# A nanobody against the strand edge and helix of FRMPD2

The starting nanobody covered a patch of human FERM and PDZ domain-containing protein 2 (FRMPD2) where an exposed strand edge lay beside a helix with several charged side chains. All structures and binding effects described here were computed, and none was measured.

Target sequence: RDLCVVLLNGQHLEVKCDVESTVGAVFNAVTSFANLEELTYFGLAYMKSKEFFFLDSETRLCKIAPEGWREQPQKTSMNTFTLFLRIKFFVSHYGLLQHSLTRHQFYLQLRKDILEERLYCNEEILLQLGVLALQAEFGNYPKEQVESKPYFHVEDYIPASLIERMTALRVQVEVSEMHRLSSALWGEDAELKFLRVTQQLPEYGVLVHQVFSEKRRPEEEMALGICAKGVIVYEVKNNSRIAMLRFQWRETGKISTYQKKFTITSSVTGKKHTFVTDSAKTSKYLLDLCSAQHGFNAQMG

Starting binder: EVQLVESGGGLVQPGGSLTLSCAASGFTFSDYALAWYRQAPGKKRELVAGITSGGSTVYMDSVKGRFTISRDNAKNSVYLQMNSLRAEDTAVYYCAKEFGYDIFTGTYYFDYWGQGTLVTVSS

This is the structural model for those sequences.
């Protein structure tokens, strides 16, 4: 009752817990409800400033809950405690996932990340992914379609920014035409093709976090992308990010923190790259995330 | 400014017990791992025990079952309870704070050392 967990299928699950409950206890309850067996890829995260921060299983809920959560029996918009079931570790190929339900969760998150513009790709690929999602849900183009009558809502399949650029009508017409011309495909087979397309994207499995330049203009926004392969440094302008540097783990020597500062040392050049975060907790989190992603990469091979 | 101050060292007989303490300041203590290292004369500094922010512990093989690391986040302190002491435990013991992650070794590494506290185990 006291905690809401948002699942990847869009369900809002109310979880009853006490003040002494841990993140791990909630995670076990949620994954049992969802019948998930391959748990190592998933975690619980909270959202701060449109970014997801994963929680350790031993963390107590009272340490991360909104102010007043333990004292108030009734929910308000100011004290709602919401966590998210998210994928933390992305396999390089969906074939490494042993259960169809696990592959379905990867599909759901990647689709959601495309729609919410956390995962970027070009317009052609966005339309292709929209059609694949449509096929996953409805199968083939309706044979008795009245051409002027829509059979889907464009915002469920195509990101808002592309709809704004093309208009809803043009998107509906183009997606419908692509659906009509597509090979027969539905359900899990369409989802697997969606996964195959997305796993080849440059930003597949990249967890992006805002940082700032240490020595440049105080308002210059940057981002770090942390993934199984390494770290990507972005410059951010107008809600758009451009990759500036890429560090594969073998090209990285050490990662360190001091207060709000996060430093990567190149093992190739010896150069240090320092970024400023909003808090010492954030810089420590990024260090721990790098450690976790590096460890996952070693397991894959 | 990060500071770590060790105390509790002294002379003790084989089989005896001793408790080391380390008082920390200059950082959010509960967020970081802490460790005890030791250095005997003419030898390299070696990890004795470590404790994560969440309380998970690790010990070197020769001290397992005899030493216990613990932390008190309210007092910003980390402790090493040493039981069944042996002559080979004679060393200067240092408290250290987590600093970073080394990609080559795949392990966290520690810095910000105290002055050390001497433990002597002899008859």
């Amino acid at each position: 009752r006291d905690l809401c967990v948002v699942l990847l299928n869009g369900q809002h699950l109310e979880v009853k817990c006490d003040v002494e409950s841990t993140v791990g206890a909630v995670f076990n309850a949620v994954t049992s409800f969802a019948n998930l067996e391959e748990l190592t890829y998933f975690g619980l995260a909270y959202m701060k400033s449109k970014e997801f921060f994963f929680l350790d299983s031993e963390t107590r809920l009272c340490k991360i809950a909104p102010e007043g959560w333990r004292e108030q029996p009734q929910k308000t918009s100011m004290n709602t405690f919401t966590l998210f079931l998210r994928i933390k570790f992305f396999v390089s190929h969906y074939g490494l996932l042993q259960h169809s339900l696990t592959r379905h969760q990867f599909y759901l998150q990647l689709r959601k990340d495309i729609l919410e513009e956390r995962l970027y790709c070009n317009e052609e690929i966005l339309l292709q992914l929209g059609v694949l999602a449509l096929q996953a849900e409805f199968g083939n183009y309706p044979k008795e379609q009245v051409e002027s009558k829509p059979y889907f809502h464009v915002e469920d399949y195509i990101p808002a920014s592309l709809i704004e650029r093309m208009t809803a009508l043009r998107v509906q017409v183009e997606v419908s035409e692509m659906h009509r011309l597509s090979s027969a495909l539905w359900g899990e087979d369409a989802e697997l093709k969606f996964l195959r397309v997305t796993q080849q994207l440059p930003e597949y499995g990249v967890l992006v976090h805002q940082v700032f330049s240490e020595k440049r203009r105080p308002e210059e926004e940057m981002a770090l992308g942390i993934c199984a392969k390494g770290v990507i440094v972005y410059e951010v302008k107008n809600n758009s990010r451009i990759a500036m540097l890429r560090f594969q783990w073998r090209e990285t020597g050490k990662i360190s923190t001091y207060q709000k500062k996060f430093t990567i040392t190149s093992s190739v050049t010896g150069k240090k790259h320092t970024f400023v975060t909003d808090s010492a907790k954030t810089s420590k989190y990024l260090l721990d995330l790098c450690s976790a992603q590096h460890g996952f990469n070693a397991q894959m091979g | 400014e990060v500071q770590l101050v060790e105390s509790g060292g002294g002379l003790v007989q084989p089989g005896g017990s001793l408790t080391l303490s380390c008082a920390a300041s200059g950082f959010t203590f509960s967020d970081y791992a802490l460790a005890w290292y030791r250095q005997a004369p003419g030898k390299k500094r070696e990890l004795v025990a470590g404790i994560t922010s969440g309380g998970s512990t690790v010990y070197m093989d020769s001290v397992k079952g005899r030493f216990t690391i613990s932390r008190d986040n309210a007092k910003n302190s980390v402790y090493l309870q040493m039981n069944s002491l042996r002559a080979e435990d004679t060393a200067v013991y240092y408290c250290a704070k987590e600093f970073g992650y080394d990609i080559f070794t795949g392990t966290y590494y520690f810095d910000y050392w105290g002055q050390g506290t001497l433990v002597t185990v002899s008859s």

Residues are numbered sequentially along each chain, without an antibody scheme. The binder's CDR3 made backbone hydrogen bonds with target G253, I255 and T257 and reached across to the target helix between K284 and H294. CDR1 met target K281 and K284.

## Step 1: I103S, F104L and T107S

I103S, F104L and T107S on the binder: predicted binding went down against the running best, which remained the starting design. In CDR3, I103 had nestled against target W249, T252, G253 and H294. The binder now sat differently, with S103 hydrogen-bonded to the backbone of target T257 and L104 against target Y258 and Q259. Binder position 107 stayed free. Losing the nonpolar side chain at 103 may have unseated the loop.

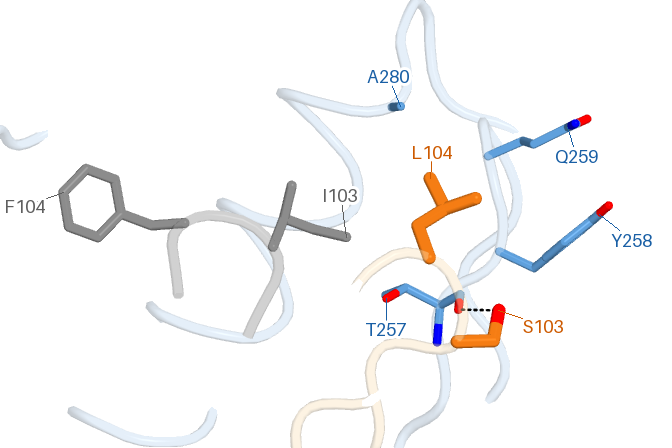
I103S and F104L near target T257, Y258 and Q259, with the old binder laid onto the new pose, old side chains gray, new ones orange and target residues blue. In every panel, a dashed line is a polar contact in that particular model; only those that persist from model to model count as bonds in the text.

## Step 2: D31E and I103V

The binder was changed by D31E and I103V, and a slight predicted impairment followed. Neither was kept. V103 retained the isoleucine's contacts and added target I255, but CDR1 position 31 lost its salt bridge to target K281. Elsewhere, binder E1 gained a hydrogen bond to target Q259, while binder Y112 left target Y258. The broken salt bridge was one possible cause.

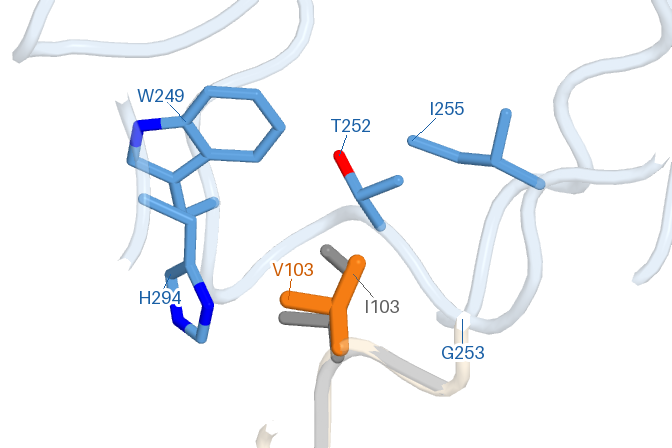
I103V among target W249, T252, G253, I255 and H294.

## Step 3: S30D, I103S and F104L

S30D, I103S and F104L: a worse binder by prediction, so the starting design stayed. CDR1 position 30 had no stable partner before or after. The pose changed again, with S103 leaving the site by target W249 for target T257 and Y258, and L104 grazing target A280. Serine was probably too small and polar for that site, although its effect was not separated from that of F104L.

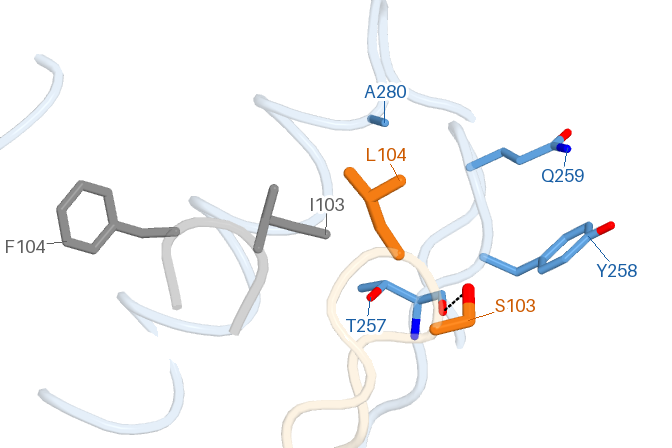
I103S and F104L near target T257, Y258 and A280, with the old binder laid onto the new pose.

## Step 4: A33R

The computed binding outcome for A33R, compared with the running best, was a gain, and the replacement was carried forward. The CDR1 alanine had made no lasting contact. Arginine brought a positive charge close to target K284, which would ordinarily be unfavorable, so the contacts did not explain the gain.

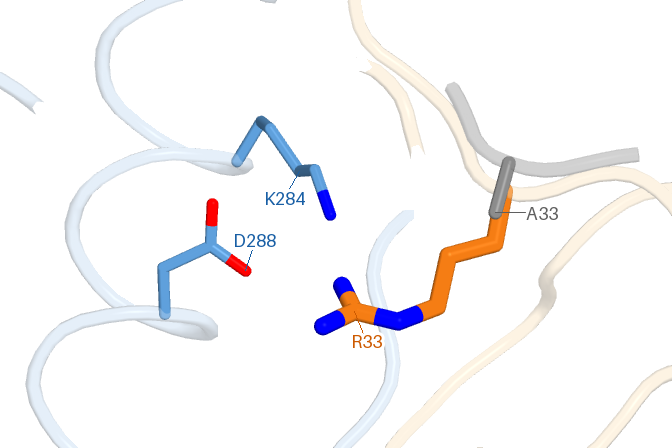
A33R beside target K284 and D288.

## Step 5: E98M, F99T and F104E

Carrying E98M, F99T and F104E, the binder was greatly impaired in predicted binding and was set aside. In CDR3, neutral M98 lay against target K284 and L287 but could not keep the glutamate's salt bridge to that lysine. T99 held its backbone bond to target T257 while losing target S256, and position 104 still only brushed target G253. Binder D31 switched its salt bridge from target K281 to K63. The lost charge pair at 98 was a plausible cause.

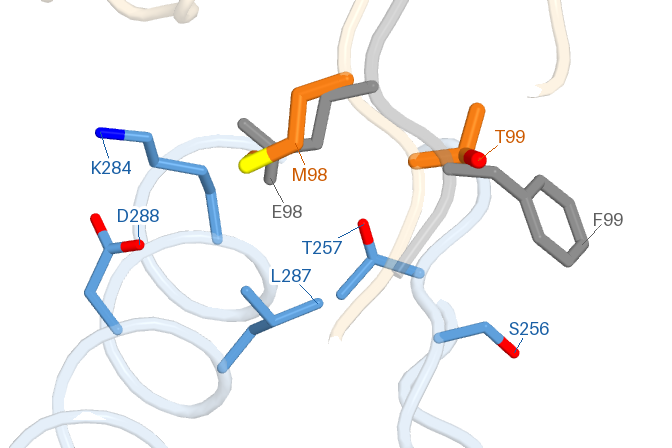
F99T and E98M with target S256, T257, K284 and L287.

## Step 6: R33A and F104L

After R33A and F104L, the binder showed a loss in predicted affinity, and the running best stood. Leucine at 104 skimmed target G253 just as phenylalanine had, while alanine at 33 no longer approached target K284. Undoing step 4 probably accounted for the loss.

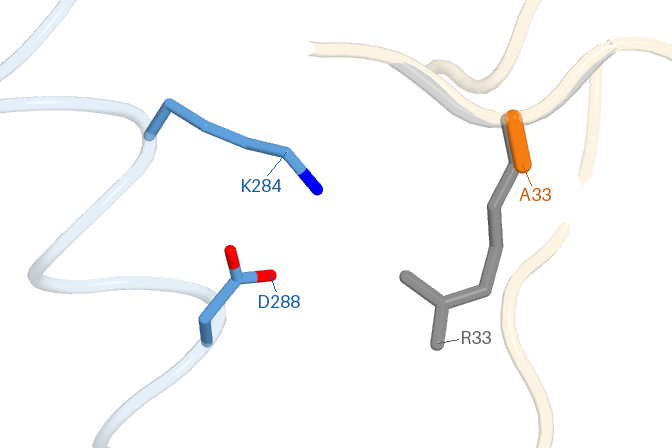
R33A beside target K284 and D288.

## Step 7: R33A, T52R and F104E

R33A, T52R and F104E on the binder: modelled binding went down, and none was retained. CDR2 position 52 found no steady partner as either residue, and E104 remained at the fringe by target G253. Removing binder R33 from near target K284 was again the likeliest cause.

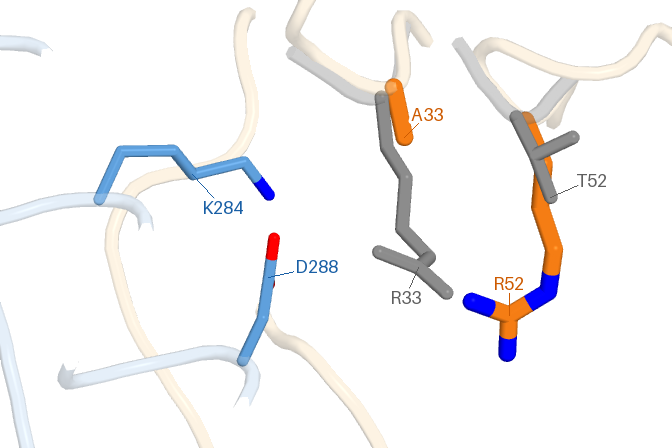
R33A and T52R, shown with target K284 and D288.

## Step 8: D31E, G50Y, F99T, I103V and F104E

The binder was changed by D31E, G50Y, F99T, I103V and F104E. A slight predicted enhancement followed, and all five entered the running best. V103 added target I255 to its neighbors, and T99 preserved the backbone bond to target T257. E31 touched target K281 without the former salt bridge, Y50 in CDR2 made no stable contact, and E104 grazed target T252 and G253. No single replacement could be credited, but the tolerance of F99T and F104E here pointed to E98M as the trouble in step 5.

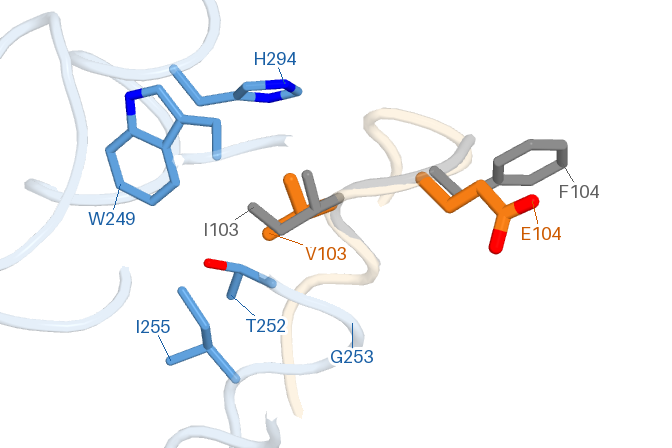
I103V and F104E with target W249, T252, G253, I255 and H294.

## Step 9: T99H, Y101E and Y109Q

T99H, Y101E and Y109Q: a far worse binder by prediction, which was dropped. In CDR3, T99 had bonded to the target strand, Y101 had rested on target L287, S291 and H294, and Y109 had leaned on target K254. The variant could not be placed reliably, so its contacts were unknown. Removing two aromatic rings may have cost the loop much of its support.

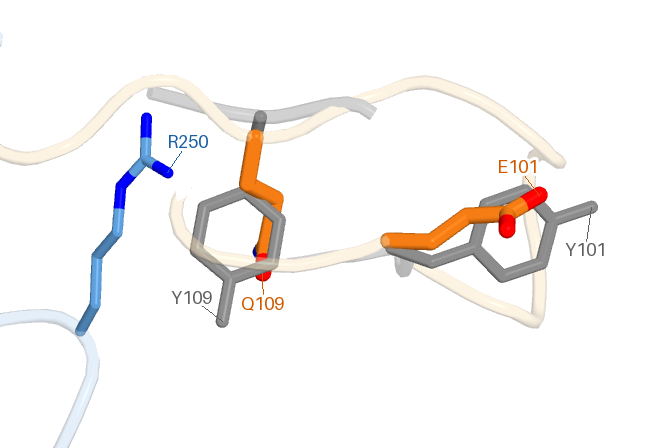
Y101E and Y109Q with target R250, the old binder laid onto the new pose.

## Step 10: E31D, S53H, E104A and F110Y

For E31D, S53H, E104A and F110Y, the predicted outcome was a slight gain, and this became the running best. In CDR2, H53 reached a target loop that serine had not, touching D56 and T59 and hydrogen-bonding to the former. Binder position 31 traded contact with target K281 for a salt bridge to target K63. A104 and Y110 made little or no contact. Binder R33 moved away from target K284 and lost a salt bridge it had by then formed with target D288. The new loop contacts may have helped, though none was isolated.

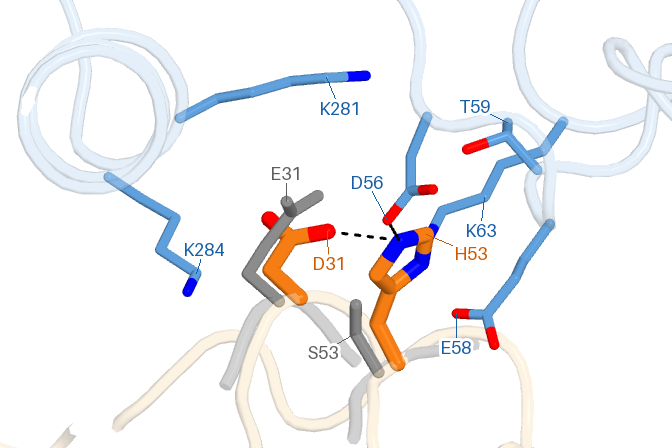
E31D and S53H with target D56, T59, K63 and K281.

## Step 11: H53S and T99I

Carrying H53S and T99I, the binder was essentially unchanged in computed binding, and the running best stayed. S53 gave up target D56 and T59, and binder S56 lost a hydrogen bond to target E58. I99 kept the backbone bond to target T257. Either the histidine's contacts were worth little or isoleucine offset their loss.

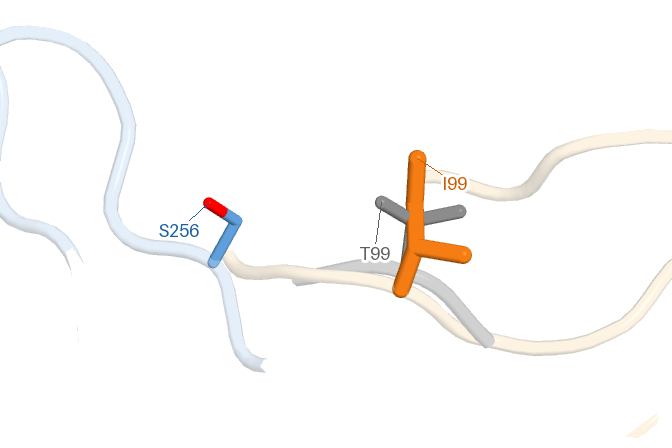
T99I beside target S256.

## Step 12: Y32D

After Y32D, the binder showed a loss in expected affinity, and tyrosine was retained. Its CDR1 ring had lain against target K284. Aspartate formed a salt bridge there instead, but binder K97 now sat near the same lysine. Binder H53 and Y101 also lost packing against target D56 and L287, respectively. The new charge pair apparently could not repay the lost packing and added repulsion.

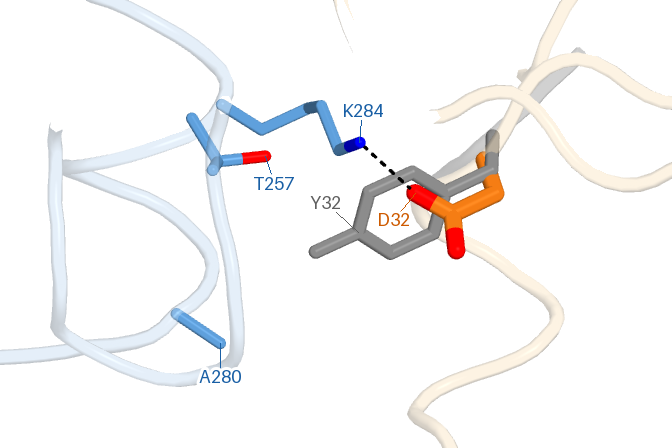
Y32D with target T257, A280 and K284.

## Step 13: S30D and T107K

S30D and T107K on the binder: predicted binding stayed about flat, and neither was adopted. Position 30 bonded to target K63 through its backbone, which either residue could supply. Position 107 still had no steady partner, which probably explained its tolerance of a new charge.

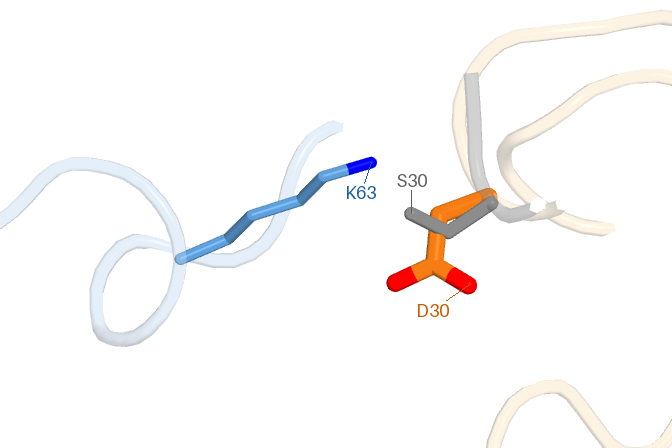
S30D beside target K63.

## Step 14: Y101E

The binder was changed by Y101E alone, and a large predicted impairment followed, so tyrosine stayed. Glutamate kept the backbone bond to target I255 and hydrogen-bonded to target S291 and H294, but lost the ring's packing against target L287 and H294. Binder D102 also left target K254. Hydrogen bonds seemingly could not replace the aromatic surface, and partly burying a charge may have added to the cost.

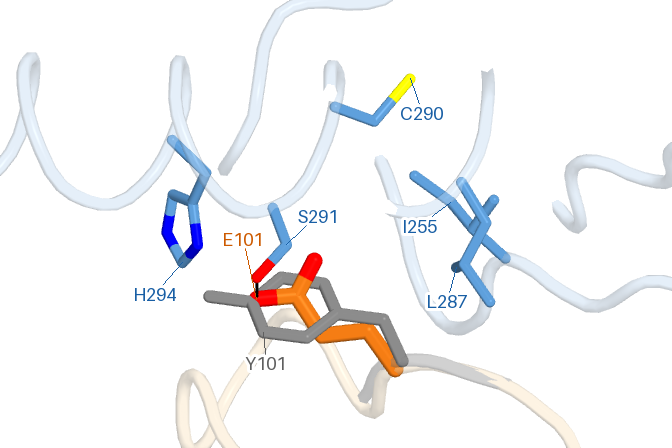
Y101E among target I255, L287, C290, S291 and H294.

## Step 15: T99V and T107K

T99V and T107K: no appreciable change in predicted binding, and the running best was kept. V99 maintained the backbone bond to target T257, suggesting that threonine's hydroxyl mattered little, and K107 stayed free. Binder R33 came near target K284 again, and binder H53 lost its packing against target D56.

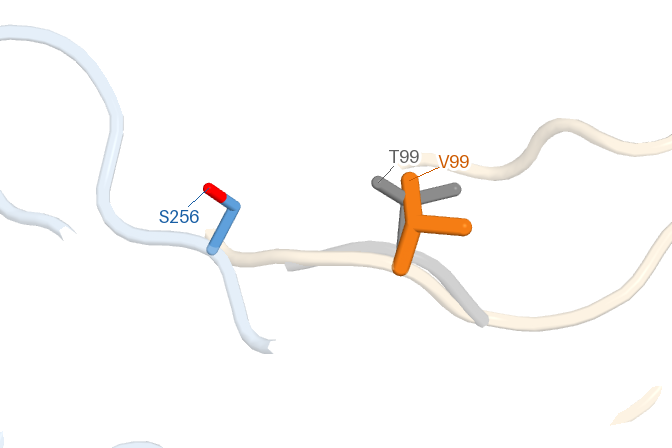
T99V beside target S256.

## The overall best design

The design from step 10 was the overall best, with far better predicted binding than the start. It carried A33R, G50Y, S53H, F99T, I103V, F104A and F110Y.

Final binder: EVQLVESGGGLVQPGGSLTLSCAASGFTFSDYRLAWYRQAPGKKRELVAYITHGGSTVYMDSVKGRFTISRDNAKNSVYLQMNSLRAEDTAVYYCAKETGYDVATGTYYYDYWGQGTLVTVSS

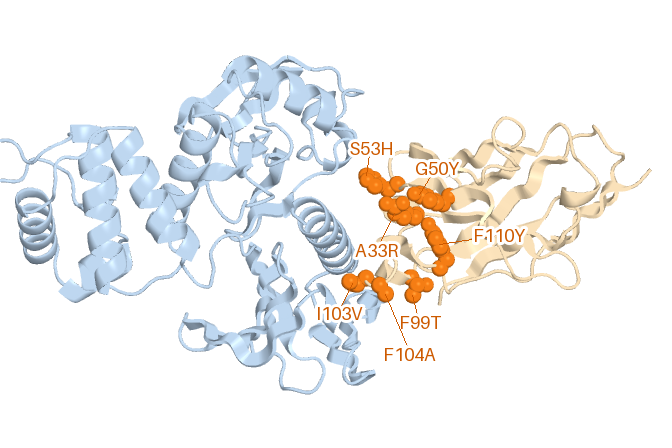
The final complex, with the target pale blue, the binder pale orange and side chains that differ from the start as orange spheres.

## What this target wants from a binder

The predictions favored a CDR3 whose backbone paired with the target strand at binder positions 99, 101 and 103. Position 101 called for tyrosine against the target helix, and 103 for a nonpolar valine or isoleucine beside target W249 and H294. Position 99 accepted threonine, valine or isoleucine, while 104 and 107 made little contact.

Around target K284, the predictions favored binder Y32 for packing, probably E98 for its salt bridge, and arginine over alanine at 33 for reasons the contacts left unclear. Binder contacts with the target loop from D56 to K63 were of less certain value.

The clearest replacements to avoid were acidic residues in place of binder Y101 or Y32, even where they made new polar bonds. Combinations that put serine at 103 or removed the charge at 98 were also predicted to weaken binding.